# Tuning a minibinder against a Flavobacteriaceae cAMP-binding protein

The target was a cAMP-binding protein from Flavobacteriaceae: MTVYNSMISQIFKDTVLSQNESRMIDEKMERIVLKKGSSLLQAHDTVYHQYYVHQGCLRTYFIDAAGKEHTIQFAINDWWISDYTAFFNTGKSIMNIETIQDTIVYKISRSNMEKLLLEIPQLETFFRKK

The starting design was a helical minibinder of 81 residues: HSRLIRLFLYFMDQMIEQIYEFIFKNYGNPEEAKKLFKELRRAFKKFKKEVENSKDEEEYRKAYARFLREIARLISEFISQ

This is the structural model for those sequences.
């Protein structure tokens, strides 16, 4: 029996994917349930992953030299989030990311994202539609 | 590397759109929200040019830090109006 993966339909709506291609995506993305106040990324961590918000809300911010917090965004349903400079360089984050309510995300490493783009060409088109 | 830079810029552009959508939906004056969006896009264009001209990782990280500080400033000033 074929089961339609709601993660795939949420993330890649309007993209035609075979059952095999959908399985490949599902195998590389990890579902994570986070309670309110969980830290997803702390400044100075090495960044290996990005996250898609299935449901919930996260706040991203940085702390300046004087110790003042500066909020950049609140990431909600259907958004991708990471410290992308660090993510693409596998470097140290300057951002902090925390949940401000109970949140569910899908997590993927940069290396697995690259494998999917190589194996499923229409994903590259999906990410270029801006 | 151009593929990775293109993907990076895609996700950064998404961040700007998502900031605008959140502000527009939750903060009342549509005309002021549109003005903020134009300033966010201008900041992003400057950042994009600095990334394209960066000689090494240190210059790139400094450009990113400046960009994030400018975005935070614009949002803070908008909210405090």

The site combined target strands carrying F62, H70 to A75, W79 and W80 with helices carrying Y84, F88 and F127. Its charged residues included R110, E114, E124 and R128. Nothing here was measured; every structure and outcome is a prediction.

Each trial made substitutions in the parent, the best binder so far. Residues belong to the binder unless marked as the target's.

## Trial 1: E17R

E17R reversed a charge on helix 1 of the starting design, which could not be placed reliably on the target. In our computational screen, it was predicted to leave binding about unchanged. Placement remained uncertain, and the substitution was dropped.

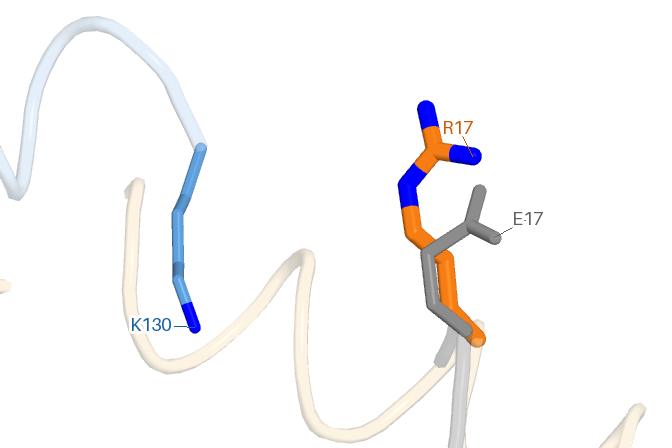
E17R and target K130, with the old side chain gray, the new one orange and target residues blue. Only one of the repeated predictions is pictured each time, with dashes for its possible hydrogen bonds; the text goes by what most predictions agree on, which may be fewer bonds.

## Trial 2: D13E

D13E lengthened an acidic helix 1 side chain with no established contacts. Afterward, the binder was expected to hold on about as tightly as the parent. It still lacked a dependable placement, so the parent stayed.

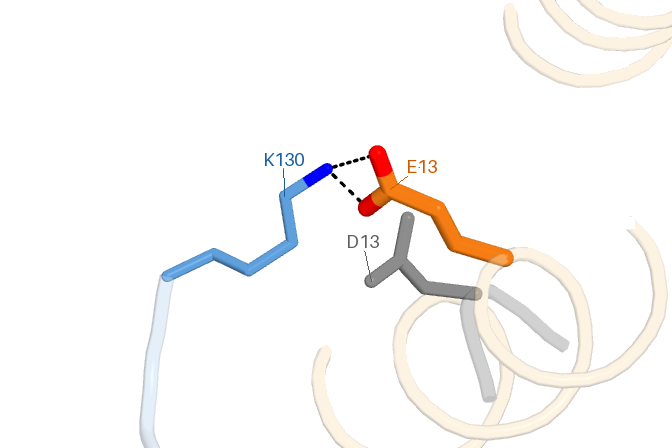
D13E with target K130.

## Trial 3: L4R

L4R replaced a leucine, also without established contacts, near the start of helix 1. The binder bearing it outperformed the parent in the predictions and replaced it. R4 lay against target F88 and formed a salt bridge with target E114, which probably outweighed repulsion from nearby target R110.

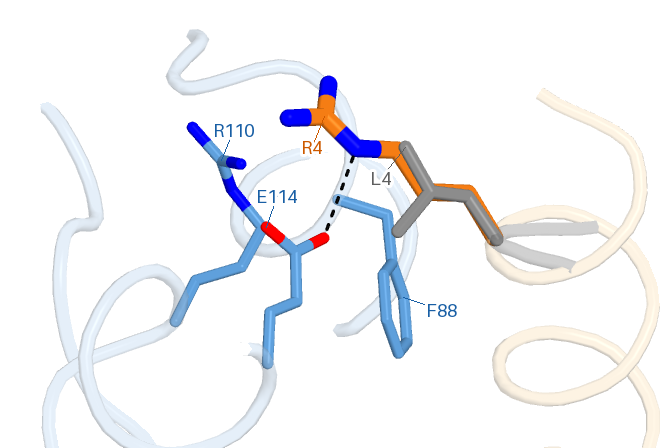
L4R with target F88, R110 and E114.

## Trial 4: Q18N/L68I/R69H

On helix 1, Q18 hydrogen-bonded to target Q73 and touched target W79. On helix 3, L68 contacted target F62, I72, I94 and M95, and R69 touched target F62. Q18N/L68I/R69H improved predicted affinity and was carried forward.

N18 kept its partners and added a hydrogen bond to the target F74 backbone, a plausible but unisolated contribution. H69 still met target F62, while I68 lost target I94 and Y64 stopped packing against target D83.

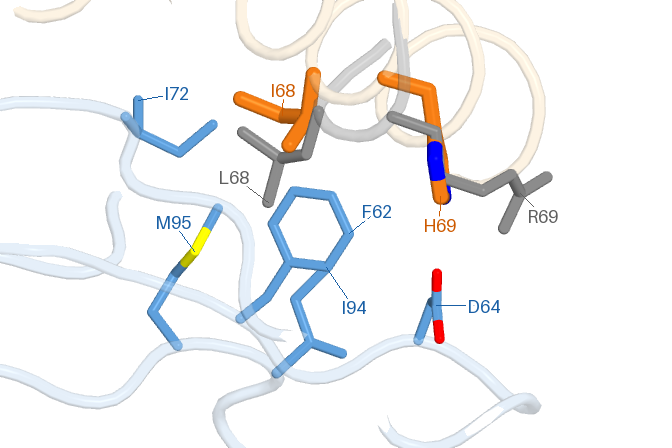
L68I/R69H with target F62, I72, I94 and M95.

## Trial 5: F11N/E17P/Y64W/I75V

F11 sat among target W80, Y84, F88 and F127, and E17 touched target W79. Y64 hydrogen-bonded to target D83, and I75 met target I72. F11N/E17P/Y64W/I75V greatly weakened predicted binding and was discarded.

The binder no longer docked reliably. Removing the ring at 11 and putting a helix-disrupting proline at 17 were both likely causes.

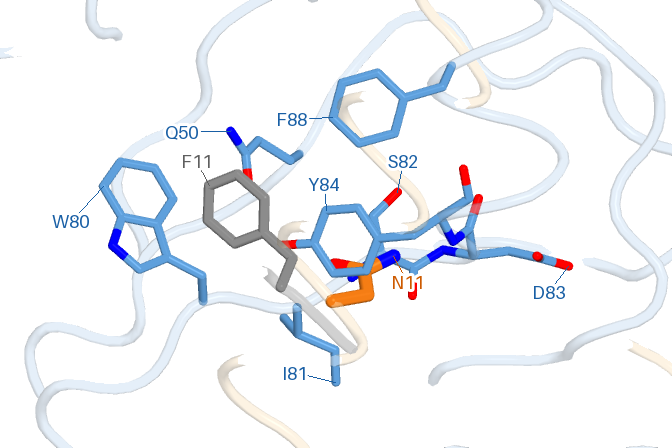
F11N overlaid on the parent's pose, with target W80, Y84 and F88.

## Trial 6: R4K/E17A/E21Y/K25Y

Along helix 1, R4 paired with target E114, E17 and E21 contacted target W79, and K25 grazed target I76. Our screen predicted that R4K/E17A/E21Y/K25Y would weaken binding, so the parent stayed.

K4 lost the salt bridge and a hydrogen bond to the target F88 backbone, despite keeping its charge. A17 still touched target W79, but neither tyrosine made lasting contact. The losses at 4 and 21 may both have mattered.

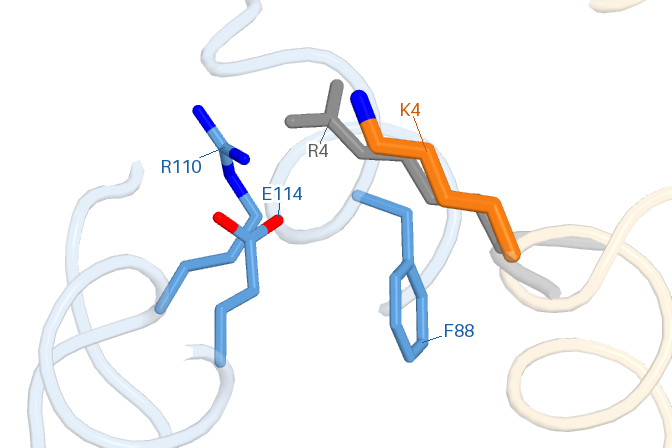
R4K with target F88, R110 and E114.

## Trial 7: L7K/I68V/H69R

L7 on helix 1 touched target F88 and M113, while I68 and H69 shared target F62. After L7K/I68V/H69R, the modelled binder held on far more loosely than the parent and was set aside.

No reliable placement emerged. Because R69 had been tolerated earlier, the likelier causes were a charge in greasy surroundings at 7 or a smaller side chain at 68.

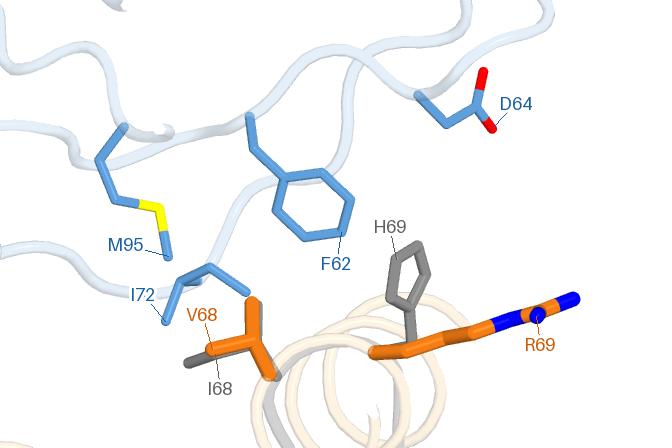
I68V/H69R overlaid on the parent's pose, with target F62, I72 and M95.

## Trial 8: F8L/K49R/S76D

F8 on helix 1 contacted target Y84, T85 and F88; K49 on helix 2 and S76 on helix 3 had no lasting target partners. The binder bearing F8L/K49R/S76D was predicted to outperform the parent and succeeded it.

L8 retained both aromatic neighbors, and R49 stayed out of contact. D76 gained a possibly helpful hydrogen bond to target H70, and L7 reached target F127, although F11 and M15 lost some packing.

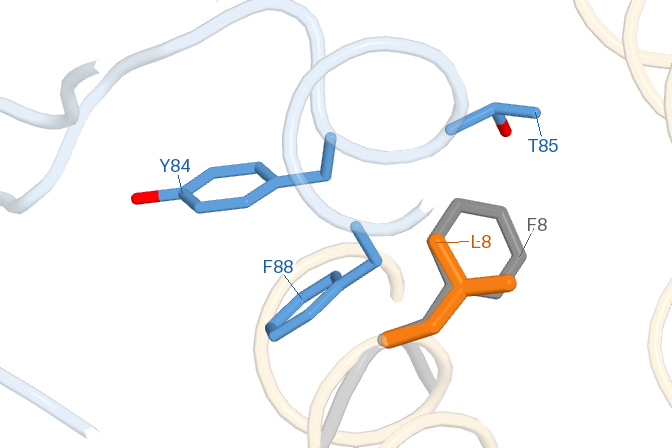
F8L with target Y84, T85 and F88.

## Trial 9: F37Y/A65V

Neither F37 on helix 2 nor A65 on helix 3 consistently touched the target. F37Y/A65V improved computed affinity and was kept.

Y37 remained off the interface, V65 brushed target I94, and Y60 gained a hydrogen bond to target N89. These small changes did not clearly explain the gain.

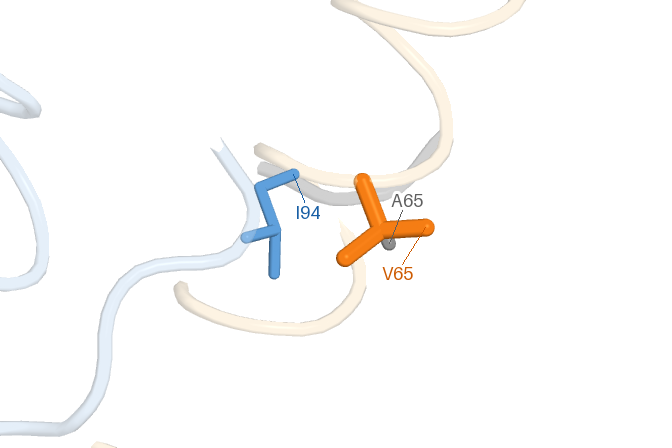
A65V with target I94.

## Trial 10: F11Y/N18S/R61N

F11 occupied the target's aromatic cluster, N18 hydrogen-bonded to target Q73 and F74, and R61 on helix 3 grazed target T85 and K92. F11Y/N18S/R61N weakened predicted binding and was dropped.

Y11 kept the aromatic contacts and hydrogen-bonded to target Q50, S18 lacked the bond to target F74, and N61 made only glancing contact. Burying a hydroxyl or losing the backbone bond may have been costly.

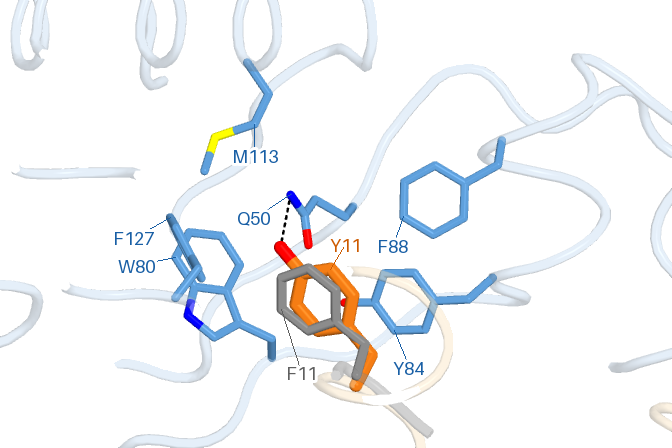
F11Y with target Q50, W80, Y84, F88 and F127.

## Trial 11: L7I/R61K

L7 rested against target F88 and F127, while R61 lightly touched target T85 and K92. In our screen, L7I/R61K was predicted to weaken binding greatly, and the parent stayed.

I7 kept both partners and K61 grazed target N89, but F11 traded target F88 for target Q50. Isoleucine's branch near the backbone may have disturbed neighboring packing, though its effect was not isolated.

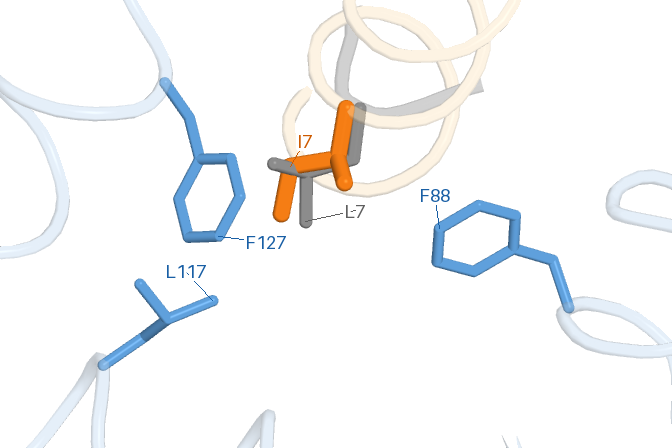
L7I with target F88, L117 and F127.

## Trial 12: E57V/I75N

Toward opposite ends of helix 3, E57 touched target N89 and I75 touched target I72. After E57V/I75N, the binder was expected to hold on more tightly and became the parent.

V57 kept its partner, while N75 hydrogen-bonded to the target I72 backbone, suggesting that an amide suited this strand. R61 gained a hydrogen bond to target T85, and N18 switched one from target Q73 to target W79.

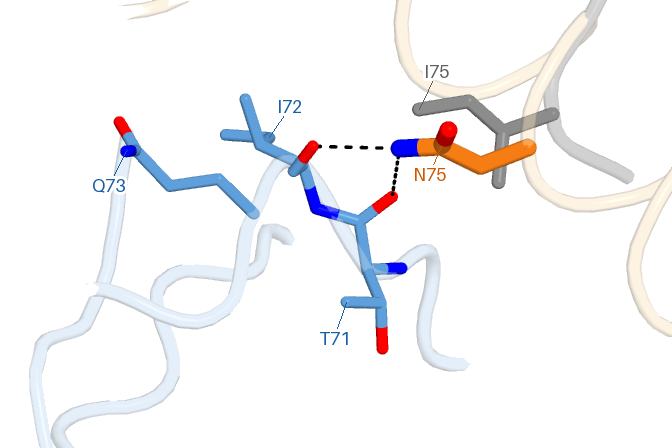
I75N with target T71, I72 and Q73.

## Trial 13: Q14L/E17D/R61D/A72G

Q14 and E17 lay against target W79, R61 hydrogen-bonded to target T85 and K92, and A72 on helix 3 touched target F62. The binder bearing Q14L/E17D/R61D/A72G performed like the parent in the predictions and was not adopted.

D17 formed a salt bridge with target K130 and D61 hydrogen-bonded to target N89, while L14 and G72 only skimmed the target. Gains and losses may have cancelled.

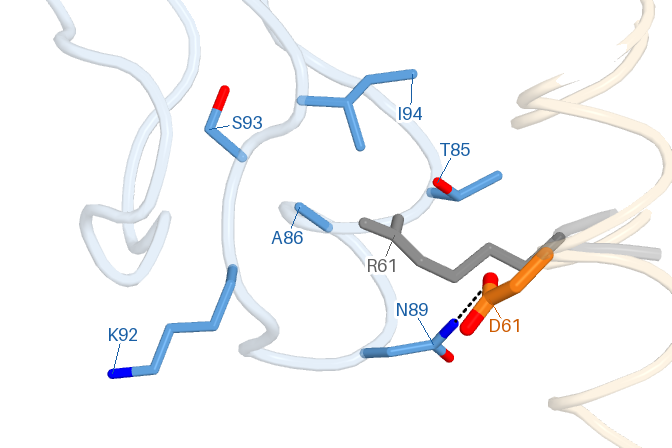
R61D with target T85, N89 and K92.

## Trial 14: E17D/N18S/D56T/A72G

E17 and N18 contacted target W79, A72 met target F62, and the loop residue D56 had no steady partner. E17D/N18S/D56T/A72G improved predicted affinity and was carried forward.

D17 stayed against target W79, T56 made no lasting contact, and G72 made only faint ones. S18 hydrogen-bonded to target Q73 and the target F74 backbone, and Q14 to the target W80 backbone. This network may have helped, but the contrast with trials 10 and 13 suggested a dependence on accompanying substitutions.

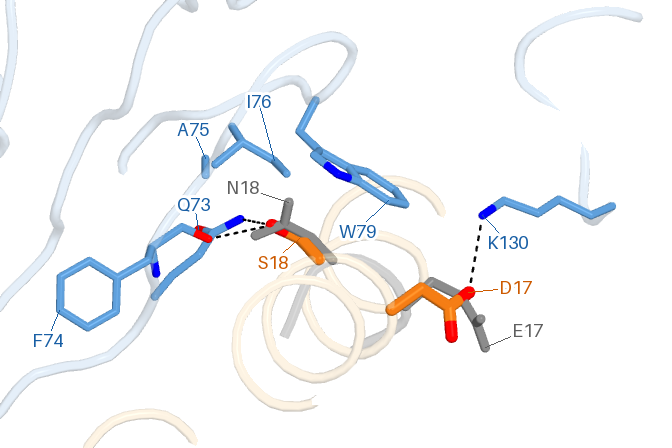
N18S/E17D with target Q73, F74, W79 and K130.

## Trial 15: R4F/L7Q/E21K/R61N

R4 paired with target E114, L7 touched target F88 and F127, and E21 and R61 hydrogen-bonded to target W79 and T85, respectively. R4F/L7Q/E21K/R61N sharply weakened modelled binding and was discarded.

F4 and Q7 retained only target F88, and K21 and N61 lacked the old hydrogen bonds. The losses probably accumulated.

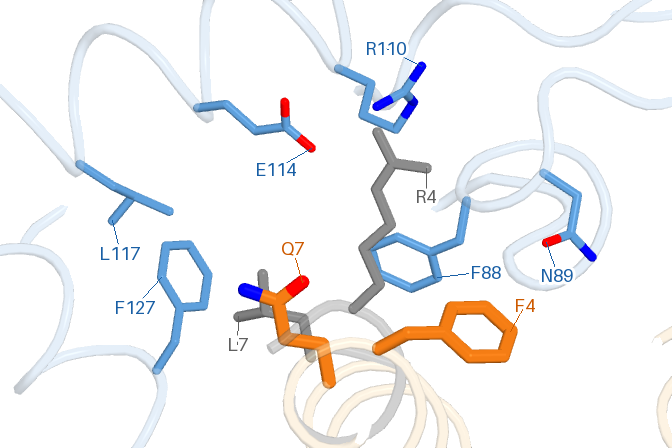
R4F/L7Q with target F88, R110, E114 and F127.

## Trial 16: F11I

F11 nestled among target W80, Y84, F88 and F127. Our screen predicted that F11I would weaken binding greatly, so it was dropped.

I11 reached only target Y84, while R6 lost its salt bridge to target E124 and L7 lost target F127. Hydrophobicity alone was apparently insufficient: the broad, flat ring seemed necessary to span the cluster.

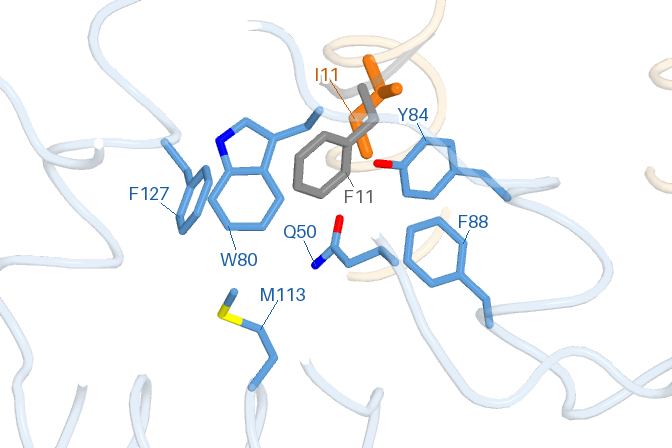
F11I with target W80, Y84, F88 and F127.

## Trial 17: R6M/D17S/N75D

R6 on helix 1 paired with target E124 and hydrogen-bonded to the target F127 backbone. D17 touched target W79, and N75 bonded to the backbone of target T71 and I72. After R6M/D17S/N75D, the binder was predicted to hold on far more loosely, and the parent stayed.

M6 and S17 still touched the target, but the polar bonds at 6 and 75 vanished, a likely cause. Methionine cannot form a salt bridge, and aspartate lacks asparagine's hydrogen-bond donor.

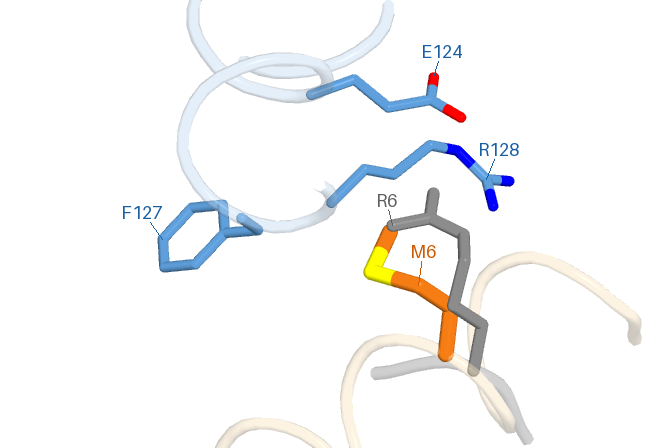
R6M with target E124, F127 and R128.

## The final design

The best design came from trial 14: HSRRIRLLLYFMDQMIDSIYEFIFKNYGNPEEAKKLYKELRRAFKKFKREVENSKTVEEYRKAYVRFIHEIGRLNDEFISQ

It was predicted to bind far better than the start, with a confidently modelled interface. It carried L4R/F8L/E17D/Q18S/F37Y/K49R/D56T/E57V/A65V/L68I/R69H/A72G/I75N/S76D.

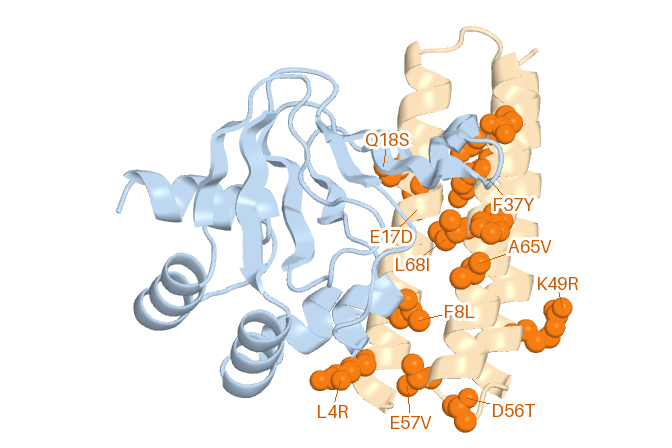
The final complex, with the target pale blue, the binder pale orange and side chains that differ from the start as orange spheres.

## What this target wants from a binder

On helix 1, the predictions favored phenylalanine at 11 and leucines at 7 and 8 against the target's aromatic cluster, with arginines at 4 and 6 reaching target E114 and E124. Farther along, they favored a small polar residue at 18 beside target Q73 and F74, and glutamate at 21 beside target W79.

On helix 3, the favored designs placed tyrosine at 64 against target D83 and T85, isoleucine at 68 in the patch around target F62, asparagine at 75 along the target backbone, and aspartate at 76 by target H70.

The predictions disfavored removing the ring at 11, polar residues at 7, proline within helix 1, and sacrificing the salt bridges or backbone hydrogen bonds. Even conservative swaps such as L7I and R4K appeared in poorer designs. Only the preferences for R4 and F11 rested on single substitutions; the rest were inferred from combinations.